The target is an N-acetyltransferase from Bacillota.

Target sequence: MKISIRKFESKDIPKKVEWINNSENNKYLHYDIPLKIEKTEKWFEKNKDRTDRFDAVIEADGVPCGTIGLLSIDQKNKKAEYYIAMGEISLKGKGVSTNASKLLLEYAFNVLKLNRVYLFTEKENLIAQKLFEKVGFIREGLIREDIISRGKYVDRYIYGICKKDFLSEEY

Starting minibinder sequence: MSDELSKEEEREYREHIIITQETMKSFRKFKKDIDTMTEEEIEEKVKGMTPTELHFLRAALQDRFGPEGLSIYRDLLAVYRRANQ

Predicted starting complex, target first:
Amino acid sequence: MKISIRKFESKDIPKKVEWINNSENNKYLHYDIPLKIEKTEKWFEKNKDRTDRFDAVIEADGVPCGTIGLLSIDQKNKKAEYYIAMGEISLKGKGVSTNASKLLLEYAFNVLKLNRVYLFTEKENLIAQKLFEKVGFIREGLIREDIISRGKYVDRYIYGICKKDFLSEEY
Amino acid sequence: MSDELSKEEEREYREHIIITQETMKSFRKFKKDIDTMTEEEIEEKVKGMTPTELHFLRAALQDRFGPEGLSIYRDLLAVYRRANQ
């Protein structure tokens, strides 16, 4: 299976909206659900030219299947926040998320010249934690009652990976 | 000053970024090859680059030329633009 990530374009908005509004995908996503096309178009126009983020689409054999990217790109401190949201359930468990994440990390470290990539995930989101650990992220701590989600205060873990810890399978 | 891109320069060629194992492997090879390329060879290579390769070019130049890599990048983009009018 050939995995790519490519810059998010306006043509991707309908699929992003569909993926995020699917209740099988959105338990741990923190969007205003249901996501609307018009609101997503406004988000795209506001963000398409920003250099402190990189929003991308994951493709498997040329077929869009999720989103991945970097937020809060800090060129002074050489770090950024990572996110991923898979959309196509039939592709889960096939290494798509892992491979897309490794591509994003190589881009972040070797092209954007960052040193650190970090993420936040809910303590109860065990599936995502397994993914992050498989990619090479290290759990760095528990942030108590960090967000309000589904009507309650929710603990989150912070994970991070530094360039020196990142291993590419092809050297 | 010369160690930072303007906002316009940061945006340039980002609309069409496609990242694959093949593009990252090619980029790693280019970073090695550039160490032994002449200025003329680098210019000829740049003229035929894809948007993804142009976006990656700055990082390769900074690895080889350090702080002056950004100035060289700007000169090479001018070569690219003249060749692709």

All structures and binding effects described here come from computation, not from measurement.

## Candidate 1: H55F

With H55F, in the binder's fourth helix, predicted affinity is higher. His55 rests against the target's Tyr107 and hydrogen-bonds to it. Phe55 gives up that bond but lies against both Tyr107 and Val111, suggesting that this patch favors nonpolar coverage. Elsewhere, binder Glu15 gains a salt bridge to target Lys7, while binder Ile17 loses its backbone hydrogen bond to that lysine. This candidate becomes the template, the design on which further replacements are made.

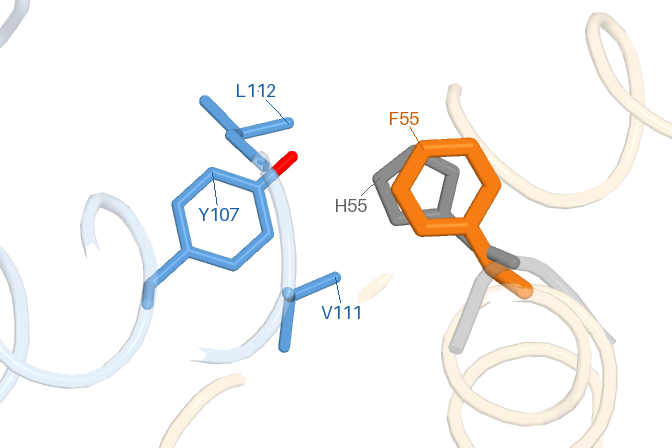
H55F, with the old side chain in gray, the new one in orange, and target Tyr107, Val111 and Leu112 in blue. These views use one predicted model apiece and draw its polar contacts as dashes; the text follows the consensus of the predictions, so the two can differ.

## Candidate 2: R14D

R14D, in the first helix, is predicted to be strongly deleterious. Arg14 sits near the target's Lys7, a like charge, and Asp14 turns that apparent repulsion into a salt bridge. However, binder Glu15 loses its own bridge to Lys7, and binder Ile17 leaves target Phe54. The new pairing seems a poor trade, and the template keeps its arginine.

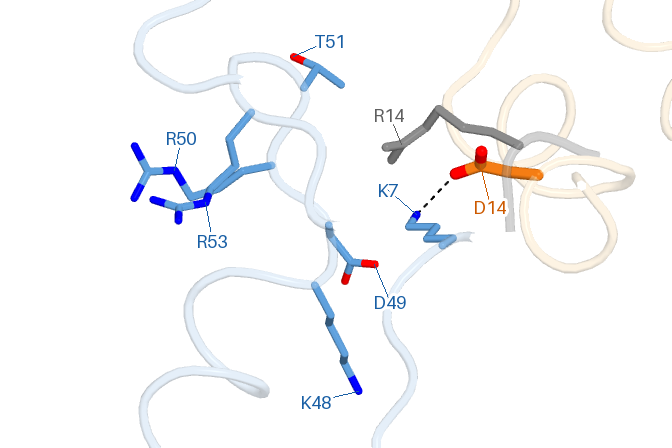
R14D beside target Lys7, Lys48, Asp49, Arg50, Thr51 and Arg53.

## Candidate 3: Q21A

The replacement Q21A, in the second helix, is predicted to be beneficial. Gln21 only grazes the target's Ile3, Asn99 and Leu103, and Ala21 is similarly light against Ile3, Leu103 and Tyr171. No firm contact is gained, so the benefit may come from alanine's preference for helices or from removing a poorly used polar group. Ala21 joins the template.

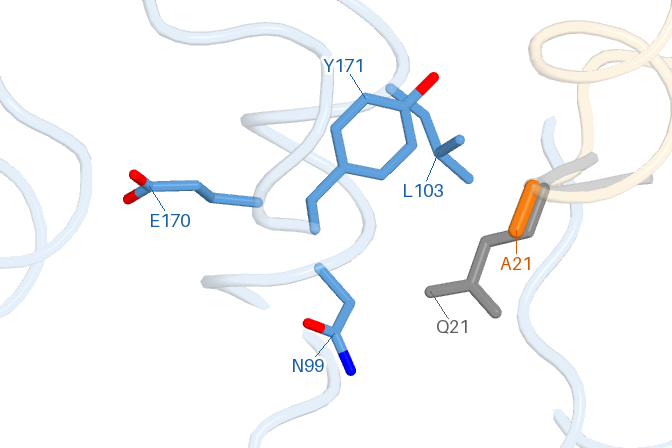
Q21A with target Asn99, Leu103, Glu170 and Tyr171.

## Candidate 4: R28H/F56M

Combining R28H in the second helix with F56M in the fourth gives much lower predicted affinity. Arg28 forms a salt bridge with target Glu106 and hydrogen-bonds to Tyr171 and the Ser168 backbone. The shorter, mostly neutral histidine manages a hydrogen bond to Glu106 and contact with Asn110. Met56 keeps the phenylalanine's contact with target Val111 but loses Tyr107. Either loss could matter, and neither replacement is kept.

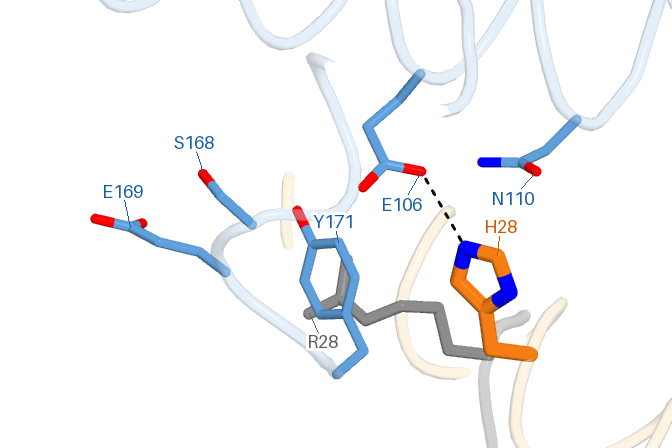
R28H among target Glu106, Asn110, Ser168, Glu169 and Tyr171.

## Candidate 5: A21Y/R28K

For A21Y/R28K, predicted affinity is far lower. Locally, both look reasonable: Tyr21 hydrogen-bonds to target Asn99 and leans on Leu103 and Glu169, while Lys28 preserves the Glu106 salt bridge. Farther away, binder Arg14 loses a hydrogen bond that it makes in the current template, to the backbone of target Arg50. The bulky tyrosine may shift the binder, but its effect cannot be separated from the lysine's. The template stands.

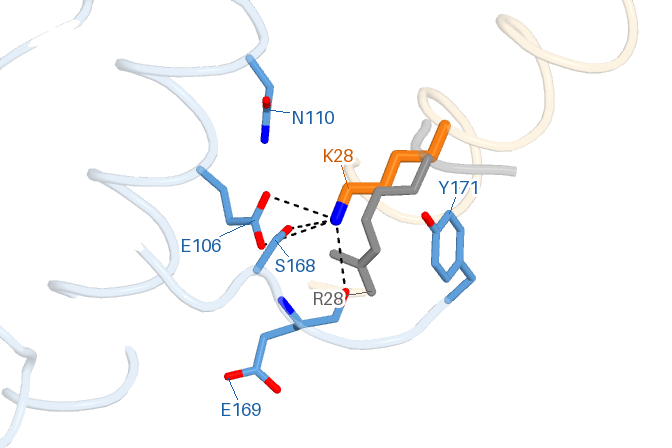
R28K with target Glu106, Asn110, Ser168, Glu169 and Tyr171.

## Candidate 6: R14D/I17L/K25E

Together, R14D, I17L and K25E are predicted to be highly deleterious. Asp14 again pairs with target Lys7, at the expense of the Arg50 backbone bond and binder Glu15's salt bridge. Leu17, in the loop after the first helix, preserves the contacts with target Phe54 and Tyr107, and position 25 stays clear of the target. R14D is the likeliest cause, given its result alone. All three are dropped.

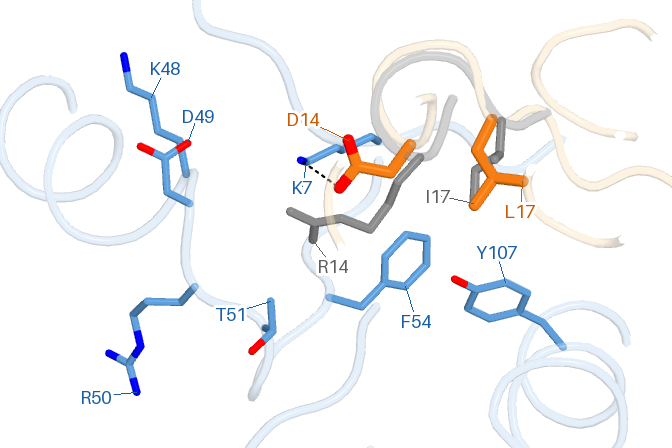
I17L and R14D near target Lys7, Lys48, Asp49, Arg50, Thr51, Phe54 and Tyr107.

## Candidate 7: K31L

Predicted affinity is much lower with K31L, in the second helix. Lys31 merely brushes target Asn110, and Leu31 brushes Asn110 and Lys113, polar neighbors that offer a leucine little. At a distance, the binder's Arg14 and Glu15 lose their holds on target Arg50 and Lys7. The local contacts do not explain so large a drop. Lys31 stays.

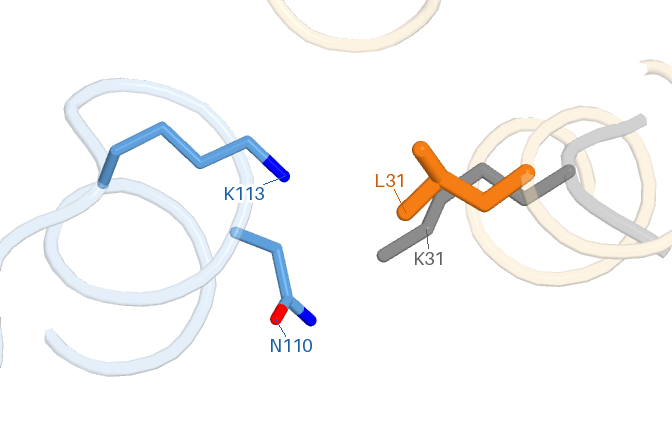
K31L next to target Asn110 and Lys113.

## Candidate 8: S2F/Q62E

The pair S2F/Q62E is predicted to be beneficial. Position 2, at the binder's N-terminus, makes no lasting contact with the target as either residue. In the fourth helix, Gln62 is also out of contact, whereas Glu62 just reaches target Lys113. A negative charge near that lysine could help, although no salt bridge appears and neither replacement is tested alone. Both enter the template.

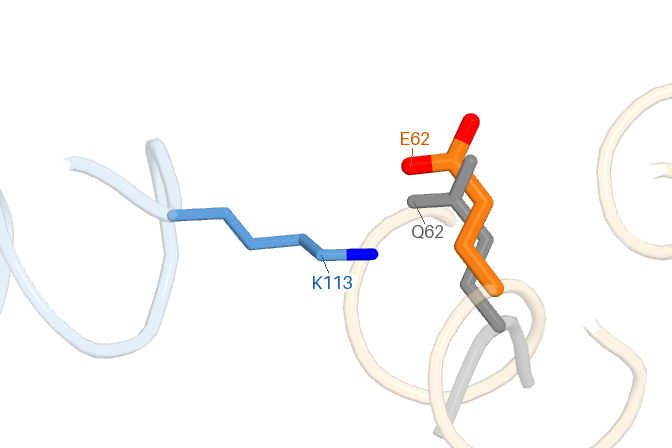
Q62E and the target's Lys113.

## Candidate 9: E15K/K25E/Y80H

E15K/K25E/Y80H yields higher predicted affinity. Glu15, in the first helix, has a salt bridge to target Lys7 but also lies near the negatively charged Asp49. Lys15 touches both only lightly, shedding an attraction and a repulsion at once. Positions 25 and 80, in the second and fifth helices, do not engage the target. The contacts leave the source of the gain unclear, and all three are carried forward.

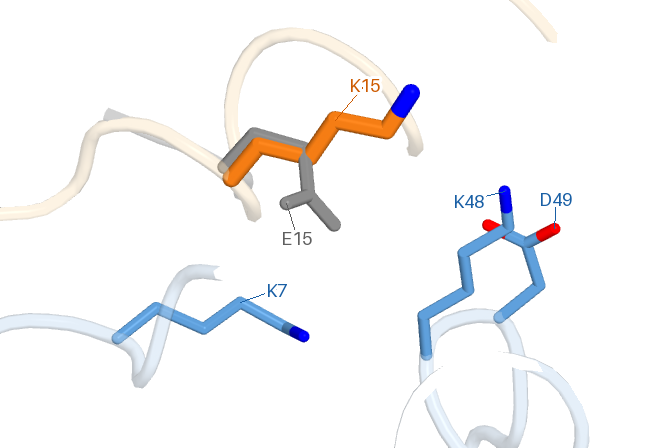
E15K with target Lys7, Lys48 and Asp49.

## Candidate 10: A21Y/F27V/A59W

With A21Y/F27V/A59W, predicted affinity is sharply lower. Tyr21 reaches target Asn99 and Leu103. In the second helix, Phe27 covers target Asn110 and Val111, which the smaller valine cannot reach. In the fourth, Trp59 gains contact with Asn110 and a hydrogen bond to its backbone, but loses alanine's contact with Val111. Binder Arg14 also loses its backbone bonds to target Arg50 and Arg53. Uncovering Val111 is one plausible cost, and the template is unchanged.

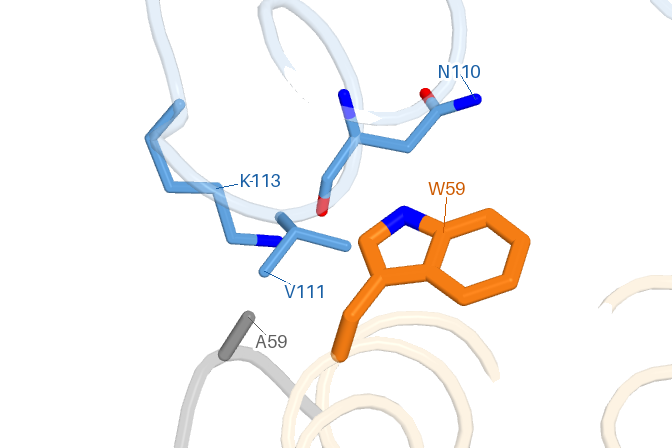
A59W beside target Asn110, Val111 and Lys113.

## Candidate 11: R14D

On the current template, R14D alone is predicted to be strongly deleterious. Arg14 here donates hydrogen bonds to the backbones of target Arg50 and Arg53. Aspartate is short and cannot donate such bonds, and it now scarcely reaches Lys7. Since it fares badly with or without a Lys7 salt bridge, arginine's reach into this target loop probably matters more than the nearby charge. Arg14 is retained.

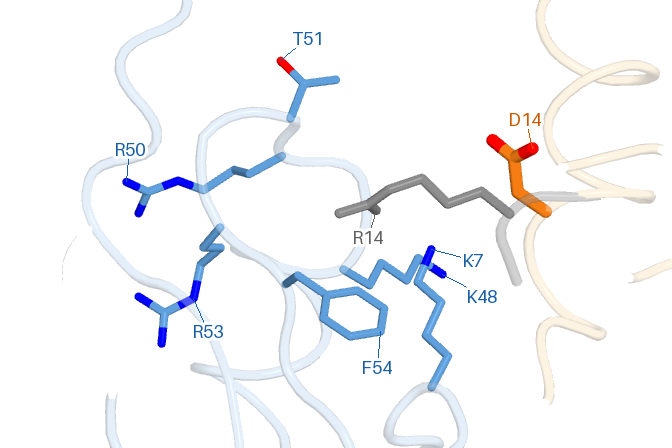
R14D with target Lys7, Lys48, Arg50, Thr51, Arg53 and Phe54.

## Candidate 12: K15Y

K15Y gives lower predicted affinity. Lys15 makes only glancing contact with target Lys7 and Asp49, while Tyr15 settles against Lys7. The closer contact brings no advantage, perhaps because a positive charge suits the vicinity of Asp49 better than a neutral ring does. The template keeps Lys15.

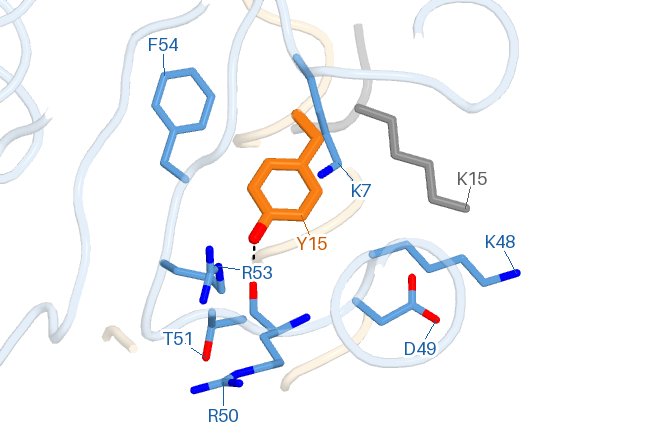
K15Y near target Lys7, Lys48, Asp49, Arg50, Thr51, Arg53 and Phe54.

## Candidate 13: R14D/T20S

The combination R14D/T20S is predicted to be very deleterious. Asp14 forfeits the backbone bonds to target Arg50 and Arg53, and a new salt bridge from binder Arg11 to target Asp49 does not compensate. Ser20, just before the second helix, keeps threonine's contact with target Ser4. R14D could account for the result by itself, so little can be said about the serine. Neither is adopted.

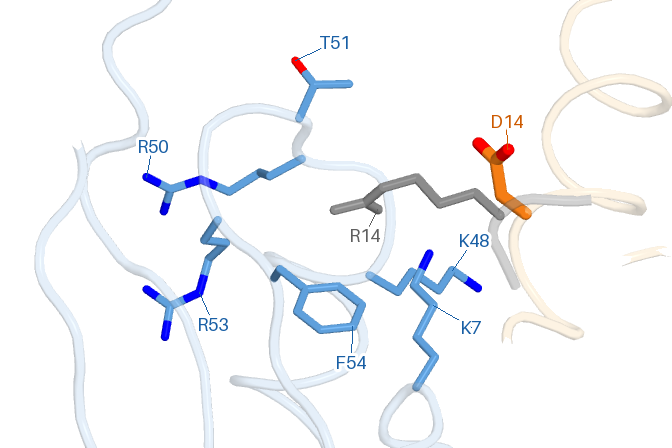
R14D facing target Lys7, Lys48, Arg50, Thr51, Arg53 and Phe54.

## Candidate 14: R14D/T20S/E68K

Predicted affinity is far lower for R14D/T20S/E68K. Asp14 has no stable contact with the target, Ser20 still meets target Ser4, and position 68, in the fifth helix, remains off the interface. The binder's Arg28, Phe56 and Ala59 also lose close packing with target Glu106, Tyr107 and Lys113, respectively, which suggests a wider loosening. The template stays as it is.

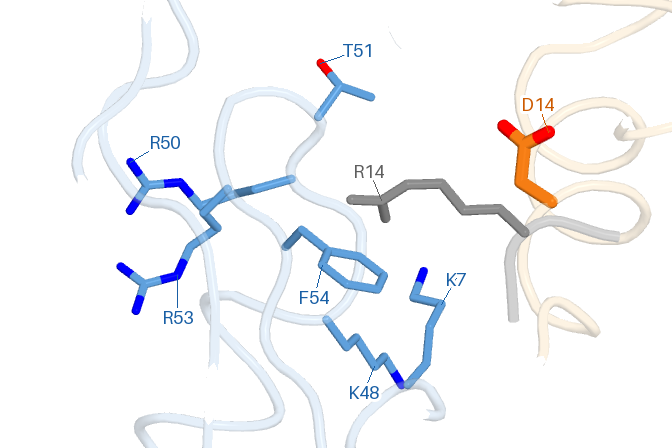
R14D and target Lys7, Lys48, Arg50, Thr51, Arg53 and Phe54.

## Candidate 15: E10K

Reversing a charge in the first helix with E10K is predicted to be strongly deleterious. Neither side chain has a lasting target contact, yet binder Arg14 loses its bond to the target's Arg53 backbone and binder Ile17 leaves Tyr107. One possibility is that Glu10 steadies Arg14 from a helical turn away, whereas lysine repels it, but the contacts do not establish this. Glu10 remains.

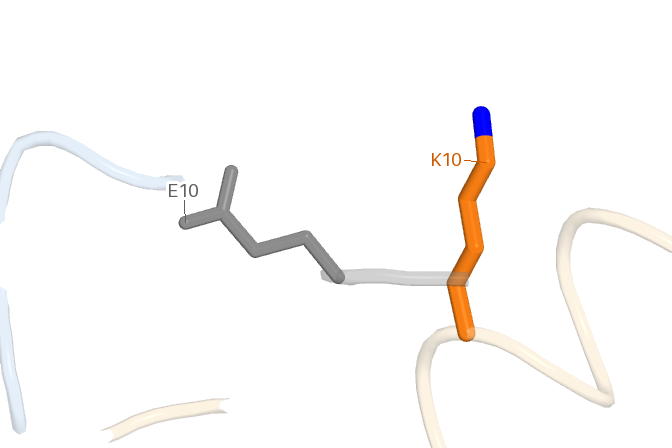
E10K, with the old binder laid onto the new pose and no target residue close enough to be drawn.

## Candidate 16: E10K/R14D/I17L

Joining E10K, R14D and I17L makes predicted affinity much lower. Lys10 reaches target Thr51, Asp14 forms a salt bridge with Lys7, and binder Arg11 forms one with Asp49. Against these gains, the backbone bonds to target Arg50 and Arg53 disappear, and Leu17 holds Tyr107 but not Phe54. Two replacements that are individually costly in the models do not rescue each other here, and the set is discarded.

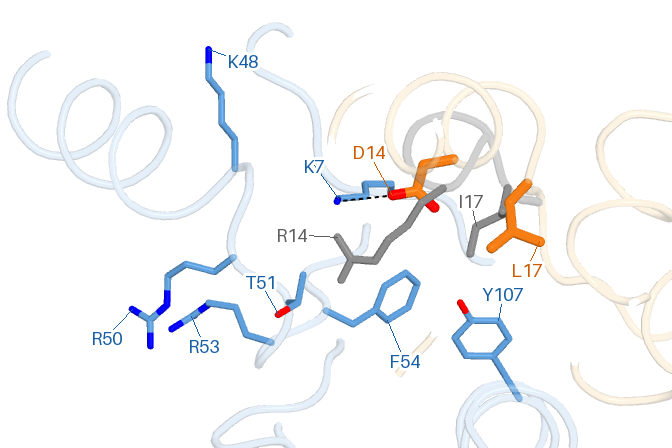
I17L and R14D with target Lys7, Lys48, Arg50, Thr51, Arg53, Phe54 and Tyr107.

## Candidate 17: D3E/R14D/T52A

D3E/R14D/T52A is predicted to be severely deleterious. Positions 3, near the N-terminus, and 52, in the fourth helix, are out of contact before and after. Asp14 trades arginine's backbone bonds for a faint touch on target Lys7, while binder Phe56 and Ala59 slip from target Tyr107 and Lys113. Losing Arg14 is again the simplest explanation. None of these is carried forward.

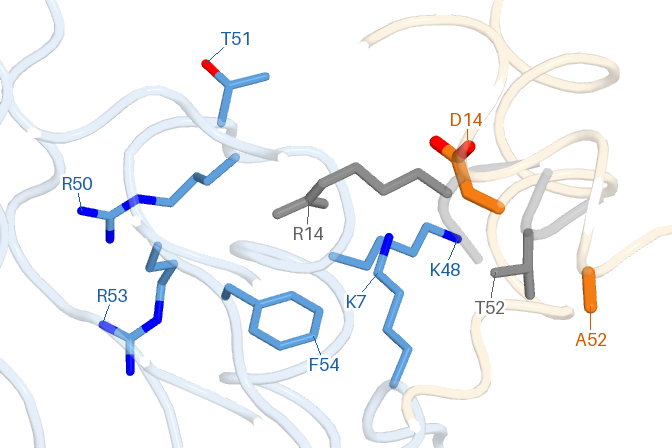
R14D and T52A, shown with target Lys7, Lys48, Arg50, Thr51, Arg53 and Phe54.

## Candidate 18: T20S/D33E

For T20S/D33E, predicted affinity is substantially lower. Ser20 still lies against target Ser4, and position 33, in the second helix, does not meet the target. Binder Met24 gains contact with target Tyr107 and Val111, but binder Arg14 loses its bonds to the Arg50 and Arg53 backbones. The binder may have shifted, though these conservative replacements offer no clear reason why. The template is retained.

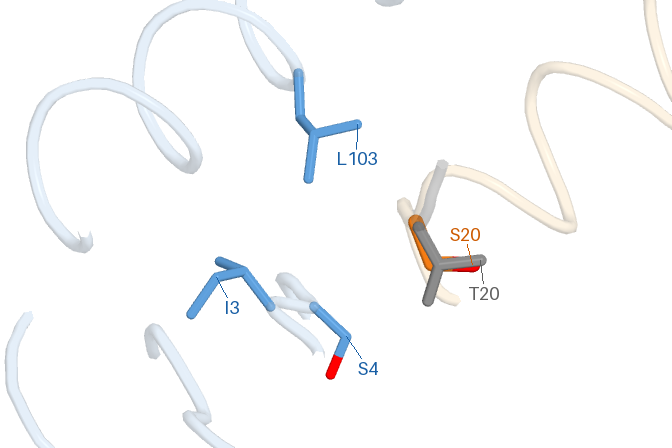
T20S beside target Ile3, Ser4 and Leu103.

## What the target wants

The best design is candidate 9, which carries S2F/E15K/Q21A/K25E/H55F/Q62E/Y80H. Its predicted affinity is much higher than that of the starting design, and its interface is modelled with confidence.

Final sequence: MFDELSKEEEREYRKHIIITAETMESFRKFKKDIDTMTEEEIEEKVKGMTPTELFFLRAALEDRFGPEGLSIYRDLLAVHRRANQ

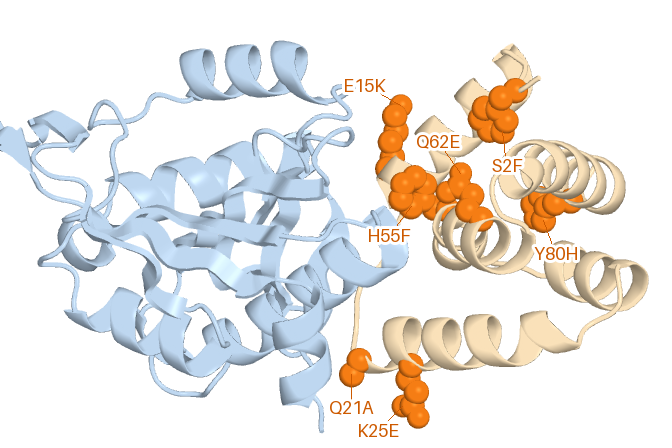
The final complex, with the target in pale blue, the binder in pale orange and side chains that differ from the start as orange spheres.

The predictions favor a nonpolar center built around the target's Tyr107 and Val111. The binder's Phe55 and Phe56 cover both, with Phe27 and the small Ala59 also against Val111. Binder Ile17 meets Phe54 and Tyr107, while Ile19 contacts Ile5, Phe54, Leu103 and Tyr107 and bonds backbone to backbone with the strand at Ile5. Binder Thr20 and Met24 rest on Ser4 and Glu106. Of these positions, only 55 is tested alone, and there phenylalanine is preferred to histidine.

Around that center, the models favor a long hydrogen-bond donor at binder position 14, where arginine reaches the backbones of target Arg50 and Arg53. Salt bridges link binder Glu22 to target Lys2, Arg28 to Glu106, and Asp63 to Lys113. Alanine suits binder position 21 better than glutamine, and lysine suits position 15 better than tyrosine.

The predictions argue most consistently against aspartate at binder position 14, even when it pairs with target Lys7. They also disfavor E10K and K31L, despite how little those positions touch the target. Tyrosine at 21, serine at 20, tryptophan at 59 and replacements of Phe27, Arg28 or Phe56 deserve caution, although each appears only in combinations that are predicted to bind less well.